Biochemist: Which surface of the target does the binder cover?

Structural biologist: On WhiA, a putative sporulation transcription regulator from Actinomycetes, it covers an acidic loop and neighbouring helices. Both structures and outcomes here are computed, not measured, with each mutation judged by how a model rates the predicted interface.

Biochemist: The target is: MQRALEILGDDVPDHLRVAGDLRMAHKQASLEELGALAQPPMTKDAVAGRIRRLLAMADKRAGELGVPDTEAVISADLLDD

The starting antibody Fv, numbered sequentially along each chain, is: VH: QVQLVQSGAEVKKPGSSVKVSCKASGGILSRFTISWVRQAPGQGLEWMGWIISSLDKTNYAQKFQGRVIITADESSNTAYMELNSLKSEDTAVYYCAKLKRNYDDDEPSTFQMILDIWGQGTMVTVSS VL: DIVLTQTPLSLPVSLGDQASISCRSSQSLLDSDGDNALHWYLQKPGQSPKLLIYKASNRASGVPDRFSGSGSGTDFTLKISRVEAEDLGVYFCSQSISWSSLTFGAGTKLELK

A model of the two together, with the target as the first chain:
Amino acid sequence: MQRALEILGDDVPDHLRVAGDLRMAHKQASLEELGALAQPPMTKDAVAGRIRRLLAMADKRAGELGVPDTEAVISADLLDD
Amino acid sequence: QVQLVQSGAEVKKPGSSVKVSCKASGGILSRFTISWVRQAPGQGLEWMGWIISSLDKTNYAQKFQGRVIITADESSNTAYMELNSLKSEDTAVYYCAKLKRNYDDDEPSTFQMILDIWGQGTMVTVSS
Amino acid sequence: DIVLTQTPLSLPVSLGDQASISCRSSQSLLDSDGDNALHWYLQKPGQSPKLLIYKASNRASGVPDRFSGSGSGTDFTLKISRVEAEDLGVYFCSQSISWSSLTFGAGTKLELK
Repeated sequence: MQRALEILGDDVPDHLRVAGDLRMAHKQASLEELGALAQPPMTKDAVAGRIRRLLAMADKRAGELGVPDTEAVISADLLDD
Repeated sequence: QVQLVQSGAEVKKPGSSVKVSCKASGGILSRFTISWVRQAPGQGLEWMGWIISSLDKTNYAQKFQGRVIITADESSNTAYMELNSLKSEDTAVYYCAKLKRNYDDDEPSTFQMILDIWGQGTMVTVSS
Repeated sequence: DIVLTQTPLSLPVSLGDQASISCRSSQSLLDSDGDNALHWYLQKPGQSPKLLIYKASNRASGVPDRFSGSGSGTDFTLKISRVEAEDLGVYFCSQSISWSSLTFGAGTKLELK
């Protein structure tokens, strides 16, 4: 997640940025726990979808810039029970 | 609101260097791509390069490769452009500018250099 | 390198006239998303450039409806439906089809007759 936010900077939809920041604040939370912490609360599938879109956007941008992408951390960001 | 405030005008001799600062307010510099553009008196706009400080990545226009150094200091929220081996042809107003966000909705966009917020400009005069 | 050719270089007008400025690219500016990487800036005397139109046809925030952009690929047009005194200055097109370069047209000076 940190890498994705470094690649995108402010060039990311606000609701996806919020999901990324929430994961950074709660690195050990399951997706269900993370959804419960969102404001308003979200299902685990909804928060997982936002995280996947954020990582996909960062990877597209990384390819454009010729920099390393987020592949090394993707499984940790989508942590489940 | 994001604002970019540049350092004051400078008078330099040929062969010297200049370092222009660009301080961001109302935003976090490490979240921006900062581009540098110059304009000689009565002339058009000329792109010099950009920096993405969070990635420690710079890109320079071919014309300035080897003479320009673009840096950023995240602790002071300031970007810098240094131009070396100054010539009289380098007399110009130097601008910093922030790239526009392309993702105002849910659709990702291809990276593009759209300059939406500009500094006030810094006049650099190179004379003997 | 991509060359942008603006015509005319000087455009004398009366207030209330319609104005039309052309920008032609040496290469297609259509990106893989179907967007045109062509943007327009206005520089008033003594001021920094200001973004007017991005991606050929999108008005930047706060830009009046009298400004419109059109075109695709290599040929682009900026139109002002009714010129006002605040519209006078130099108009630049720019291209950004690649992350590795940005170029500008030579500019079109919009000035009173």

What does heavy-chain glutamate in place of Ile52 do?

Structural biologist: It is predicted to bind far worse. Ile52, in CDR-H2, rests against target Leu65, and the variant cannot be placed reliably. A charge probably suits that hydrophobic neighbour poorly.

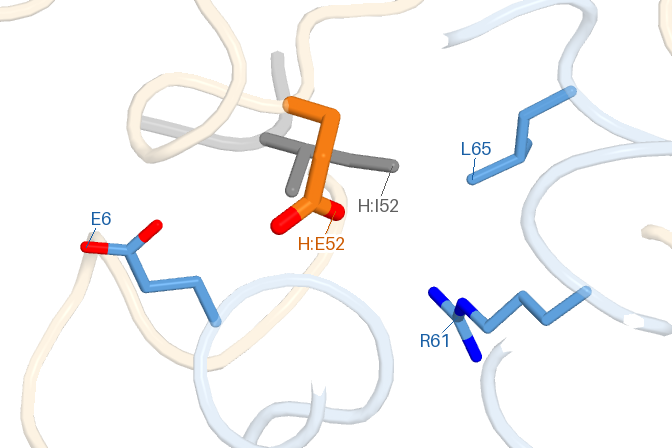
Heavy-chain glutamate (orange) in place of Ile52 (gray), with target Glu6, Arg61 and Leu65 (blue). Each close-up shows one of several predicted models, with close polar atoms joined by dashes; some don't hold up in repeat predictions, and the text doesn't count them.

Biochemist: And heavy-chain arginine in place of Tyr103, with glutamate in place of Asp106?

Structural biologist: That variant is inferior by the score. In CDR-H3, Tyr103 lies on target Asp11, Val12 and Pro13, while Asp106 hydrogen-bonds to target His15. The new arrangement is uncertain, and neither mutation can be blamed individually.

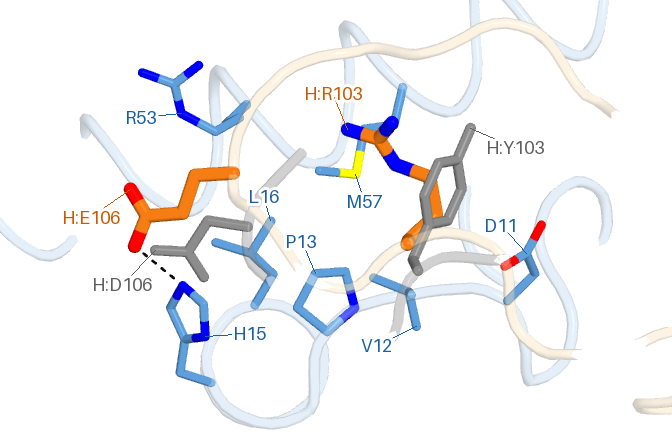
Heavy-chain arginine in place of Tyr103 and glutamate in place of Asp106, with target Val12, Pro13 and His15.

Biochemist: What about heavy-chain phenylalanine in place of Leu55, with tyrosine in place of Phe111?

Structural biologist: Binding is less likely, by the model. Leu55 nestles against target Glu6 and Ile7; Phe111 leans on target Arg61 and makes a backbone hydrogen bond to Glu64. Either larger side chain might crowd its site, but no dependable structure emerges to tell us.

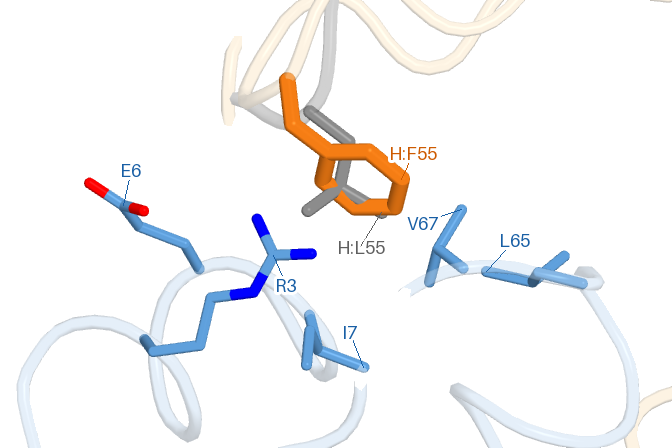
Heavy-chain phenylalanine in place of Leu55, with target Glu6 and Ile7.

Biochemist: Heavy-chain lysine in place of Ser54, plus valine in place of Asp105?

Structural biologist: The score is about level. Lysine still touches target Glu6 but loses serine's hydrogen bond to its backbone, and forms no salt bridge. Valine, like aspartate, only grazes target Pro13. The starting sequence remains the working design.

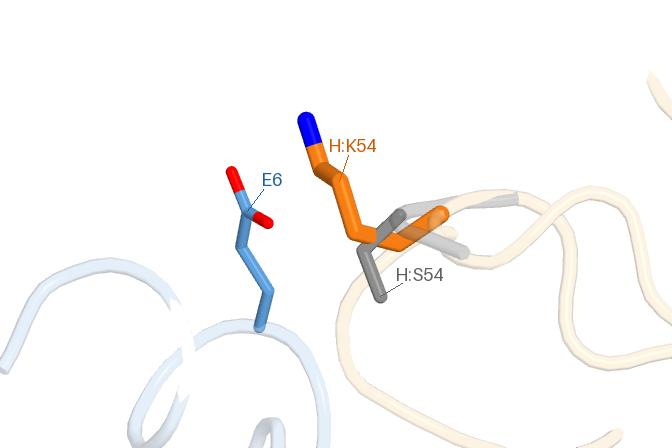
Heavy-chain lysine in place of Ser54, with target Glu6.

Biochemist: How does light-chain lysine in place of Trp99 fare?

Structural biologist: It is predicted to bind better, and becomes the working design. This CDR-L3 lysine keeps tryptophan's packing against target Glu64 and Leu65, though not the hydrogen bond to Glu64's backbone. Heavy-chain Asp106 and Ser109 gain contacts with target Arg53 and Lys60, respectively, so the benefit may come from CDR-H3 settling differently.

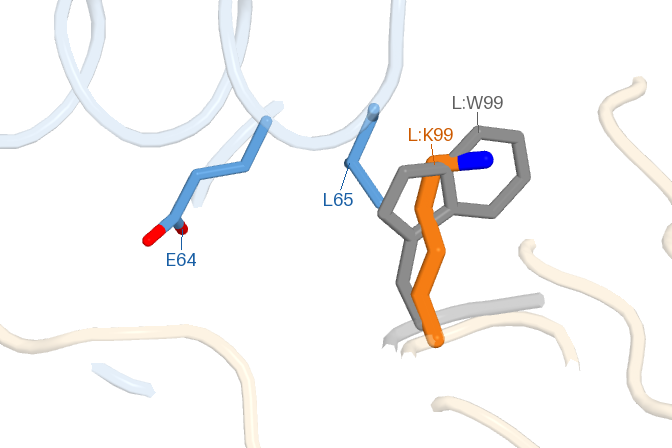
Light-chain lysine in place of Trp99, with target Glu64 and Leu65.

Biochemist: And heavy-chain tyrosine in place of Ser109?

Structural biologist: By the score, it is inferior. Serine makes backbone hydrogen bonds to target Lys60 and Arg61. Tyrosine keeps the former and reaches target Asp11, Met57 and Arg61, but heavy-chain Lys98 loses its salt bridge to target Asp10. The ring may gain its contacts by displacing a more valuable one.

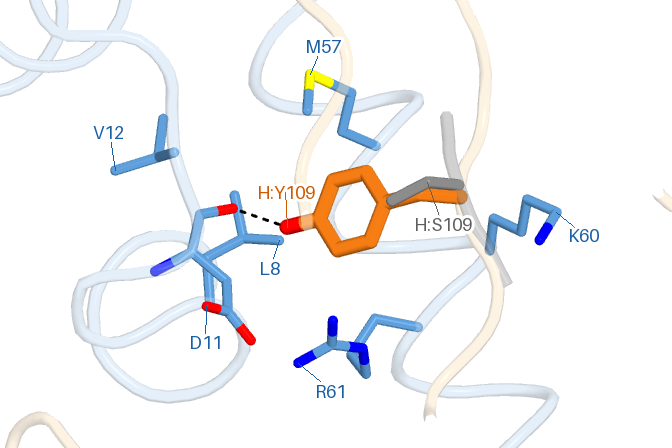
Heavy-chain tyrosine in place of Ser109, with target Asp11, Met57, Lys60 and Arg61.

Biochemist: What about heavy-chain glutamine in place of Arg101, with proline in place of Phe111?

Structural biologist: The model makes binding far less likely, and offers no trustworthy placement. Arg101 hydrogen-bonds to the backbone of target Asp10 and Val12 and forms a salt bridge with Asp14, which neutral glutamine cannot do. Proline lacks both a backbone NH and the aromatic ring covering target Arg61 and Leu65. Either loss could matter.

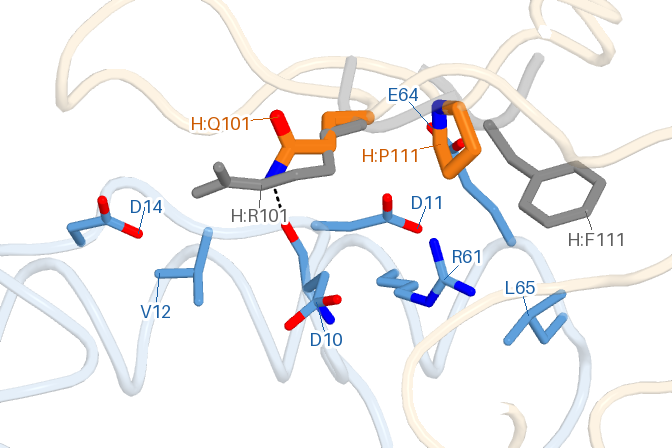
Heavy-chain glutamine in place of Arg101 and proline in place of Phe111, with target Asp10, Asp14, Arg61 and Leu65.

Biochemist: Heavy-chain glycine in place of Ile52, together with arginine in place of Leu55?

Structural biologist: Predicted binding is much worse. Glycine leaves no side chain to meet target Leu65, and arginine puts a charge where leucine meets target Ile7. The variant's position is unresolved, but losing hydrophobic packing would fit this result and the earlier glutamate at 52.

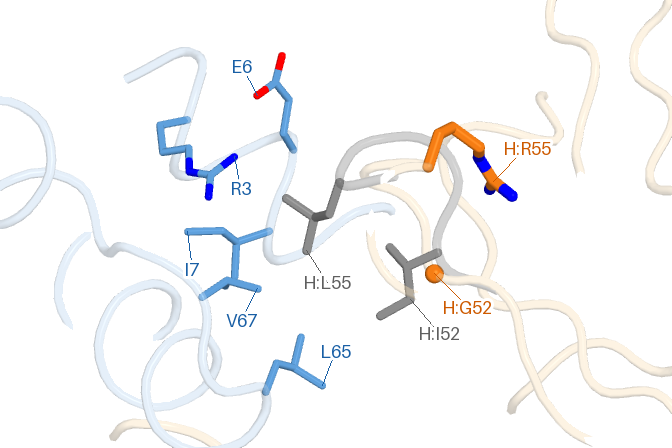
Heavy-chain glycine in place of Ile52 and arginine in place of Leu55, laid onto the earlier design's pose, with target Ile7 and Leu65.

Biochemist: What does heavy-chain glutamate in place of Lys98 do?

Structural biologist: It is predicted to bind worse. The salt bridge with target Asp10 disappears, and glutamate finds no lasting partner. Heavy-chain Arg101 also loses its hydrogen bond to target Val12. The acidic loop presumably disfavors another negative charge.

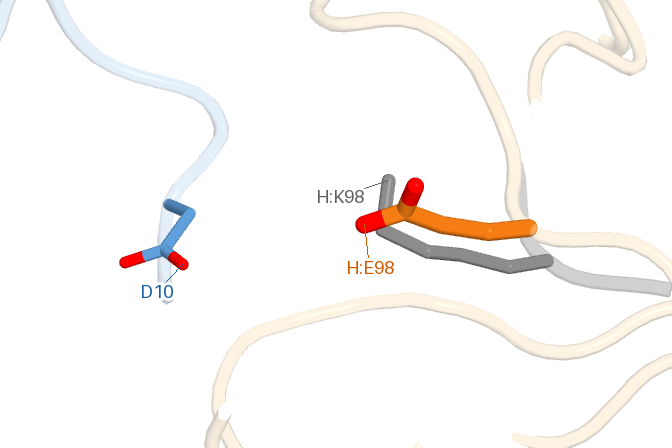
Heavy-chain glutamate in place of Lys98, with target Asp10.

Biochemist: And heavy-chain isoleucine in place of both Tyr103 and Met113?

Structural biologist: This variant is superior by the score, so both mutations join the working design. Ile103 sits on target Val12 and Pro13 as tyrosine does, a natural setting for an aliphatic side chain. Neither residue at 113 steadily touches the target. Light-chain Lys99 gains a hydrogen bond to target Glu64's backbone, while some CDR-H3 contacts with target Arg53 and Lys60 lapse. The contacts don't clearly explain the gain or credit either mutation.

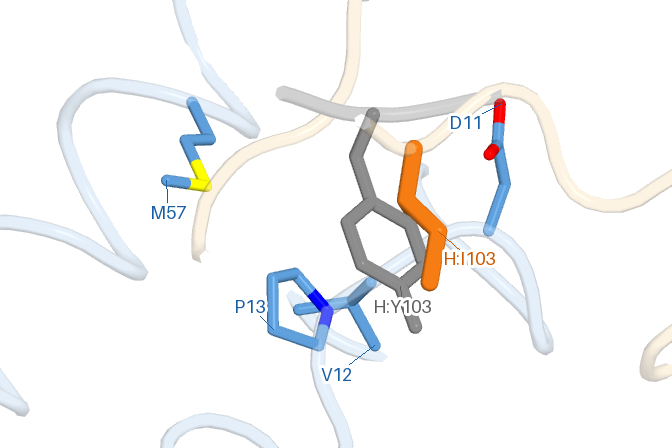
Heavy-chain isoleucine in place of Tyr103, with target Val12 and Pro13.

Biochemist: How about heavy-chain lysine in place of Arg31?

Structural biologist: It is less likely to bind, by the model. In CDR-H1, lysine preserves the contact with target Gly9 and the backbone hydrogen bond with Asp10. It no longer packs against target Arg17, yet stays near that like charge. Light-chain Lys99 also loses contacts. Arginine's flat guanidinium group may fit here better.

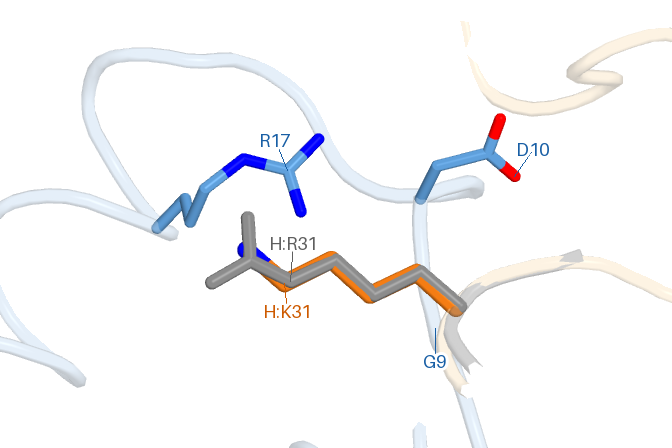
Heavy-chain lysine in place of Arg31, with target Gly9, Asp10 and Arg17.

Biochemist: Heavy-chain histidine in place of Ser54, with phenylalanine in place of Ile103?

Structural biologist: The pair is predicted to bind worse. Histidine gives up serine's hydrogen bond and merely brushes target Glu6 through Gly9. Phenylalanine adds target Asp11 and Met57 to isoleucine's contacts, but the salt bridge between heavy-chain Lys98 and target Asp10 breaks. Either ring might shift the binder.

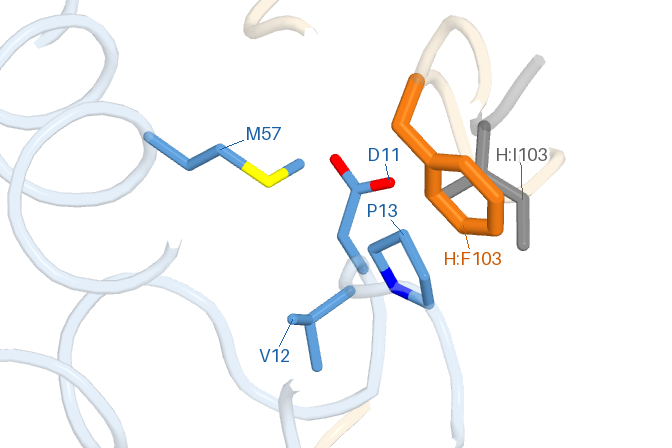
Heavy-chain phenylalanine in place of Ile103, with target Asp11, Val12, Pro13 and Met57.

Biochemist: What about heavy-chain lysine in place of Phe32?

Structural biologist: The score rates it inferior. Lysine turns phenylalanine's packing against target Asp10 into a salt bridge, but heavy-chain Lys98 loses its own bridge to that aspartate, and Arg101 its hydrogen bond there. The newcomer seems to compete for a residue that already has partners.

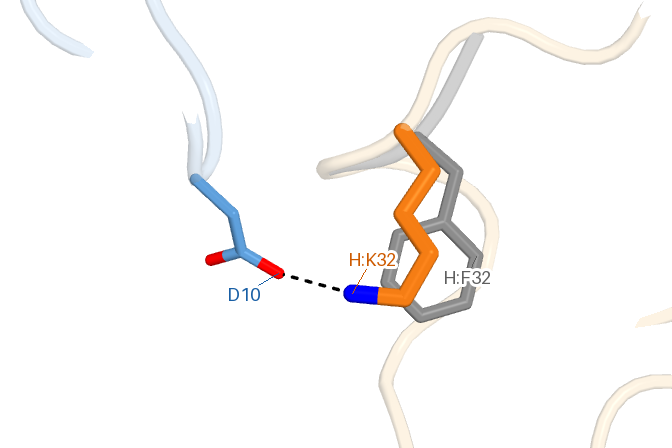
Heavy-chain lysine in place of Phe32, with target Asp10.

Biochemist: And heavy-chain lysine in place of Leu99?

Structural biologist: Binding becomes more likely, by the model, and this is now the working design. Leucine has no consistent target contact, whereas lysine forms a salt bridge with target Asp11, despite the like charge of target Arg61 nearby. It probably helps because it engages a different aspartate, leaving Asp10's partners in place.

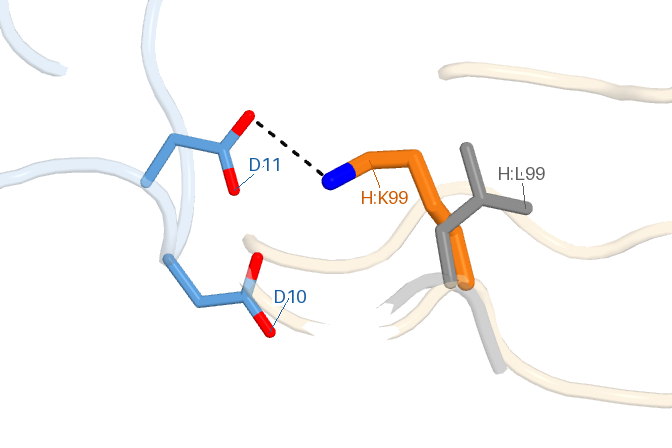
Heavy-chain lysine in place of Leu99, with target Asp10 and Asp11.

Biochemist: What does heavy-chain serine in place of Asp105 do?

Structural biologist: Predicted binding is essentially unchanged, so it is not kept. Aspartate makes no stable contact, and serine just skims target Pro13 and Met57. Together with the earlier valine, this suggests a peripheral position.

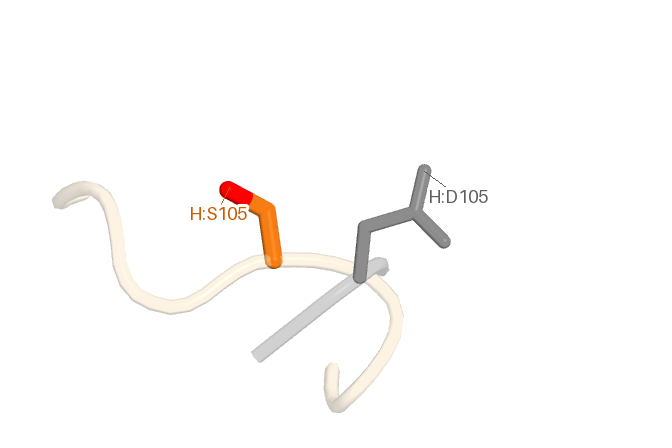
Heavy-chain serine in place of Asp105, with no target residue close enough to draw.

Biochemist: And heavy-chain isoleucine in place of Lys57?

Structural biologist: It scores about the same, and the working design stands. A hydrogen bond to target Leu65's backbone gives way to hydrophobic contact with target Val67, apparently an even trade.

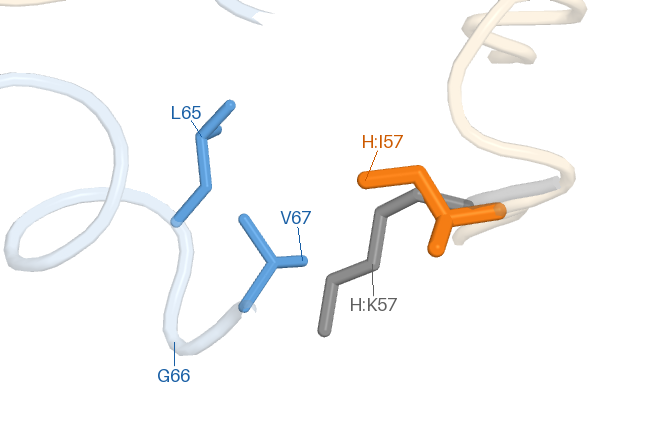
Heavy-chain isoleucine in place of Lys57, with target Leu65, Gly66 and Val67.

Biochemist: Which design comes out best overall?

Structural biologist: The one with light-chain lysine in place of Trp99 and, in the heavy chain, lysine in place of Leu99 and isoleucine in place of Tyr103 and Met113. It is predicted to bind far better than the start, though its modelled interface is only moderately confident.

Its sequence is: VH: QVQLVQSGAEVKKPGSSVKVSCKASGGILSRFTISWVRQAPGQGLEWMGWIISSLDKTNYAQKFQGRVIITADESSNTAYMELNSLKSEDTAVYYCAKKKRNIDDDEPSTFQIILDIWGQGTMVTVSS VL: DIVLTQTPLSLPVSLGDQASISCRSSQSLLDSDGDNALHWYLQKPGQSPKLLIYKASNRASGVPDRFSGSGSGTDFTLKISRVEAEDLGVYFCSQSISKSSLTFGAGTKLELK

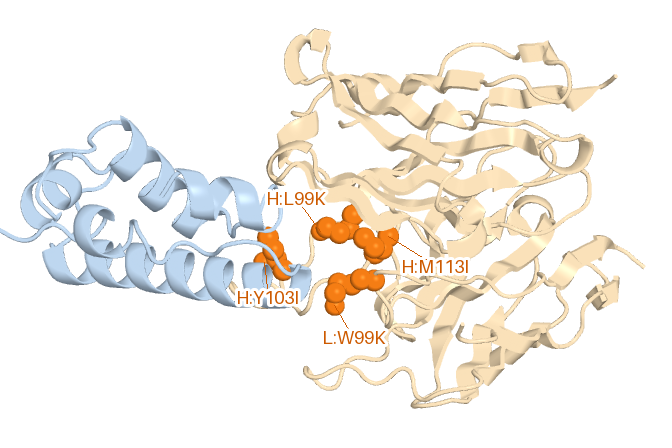
The final complex, with the target pale blue, the binder pale orange and side chains differing from the start as orange spheres.

Biochemist: So what does this target want from a binder?

Structural biologist: The predictions favor positive charges with distinct partners along the acidic loop: heavy-chain Lys98 for target Asp10, Lys99 for Asp11 and Arg101 for Asp14, supported by heavy-chain Arg31 and Phe32. They also favor hydrophobic packing, with heavy-chain Ile52 and Phe111 on target Leu65, Leu55 on Ile7, and Ile103 on Pro13, although only position 52 is changed alone. Small serine suits heavy-chain 109, and heavy-chain 57 and 105 appear tolerant. Lysine is preferred to tryptophan at light-chain 99, even without a steady contact in the final complex.

The predictions argue against acids at heavy-chain 52 or 98, a competing lysine at 32, and bulky rings whose extra contacts come at the expense of the salt bridge to target Asp10.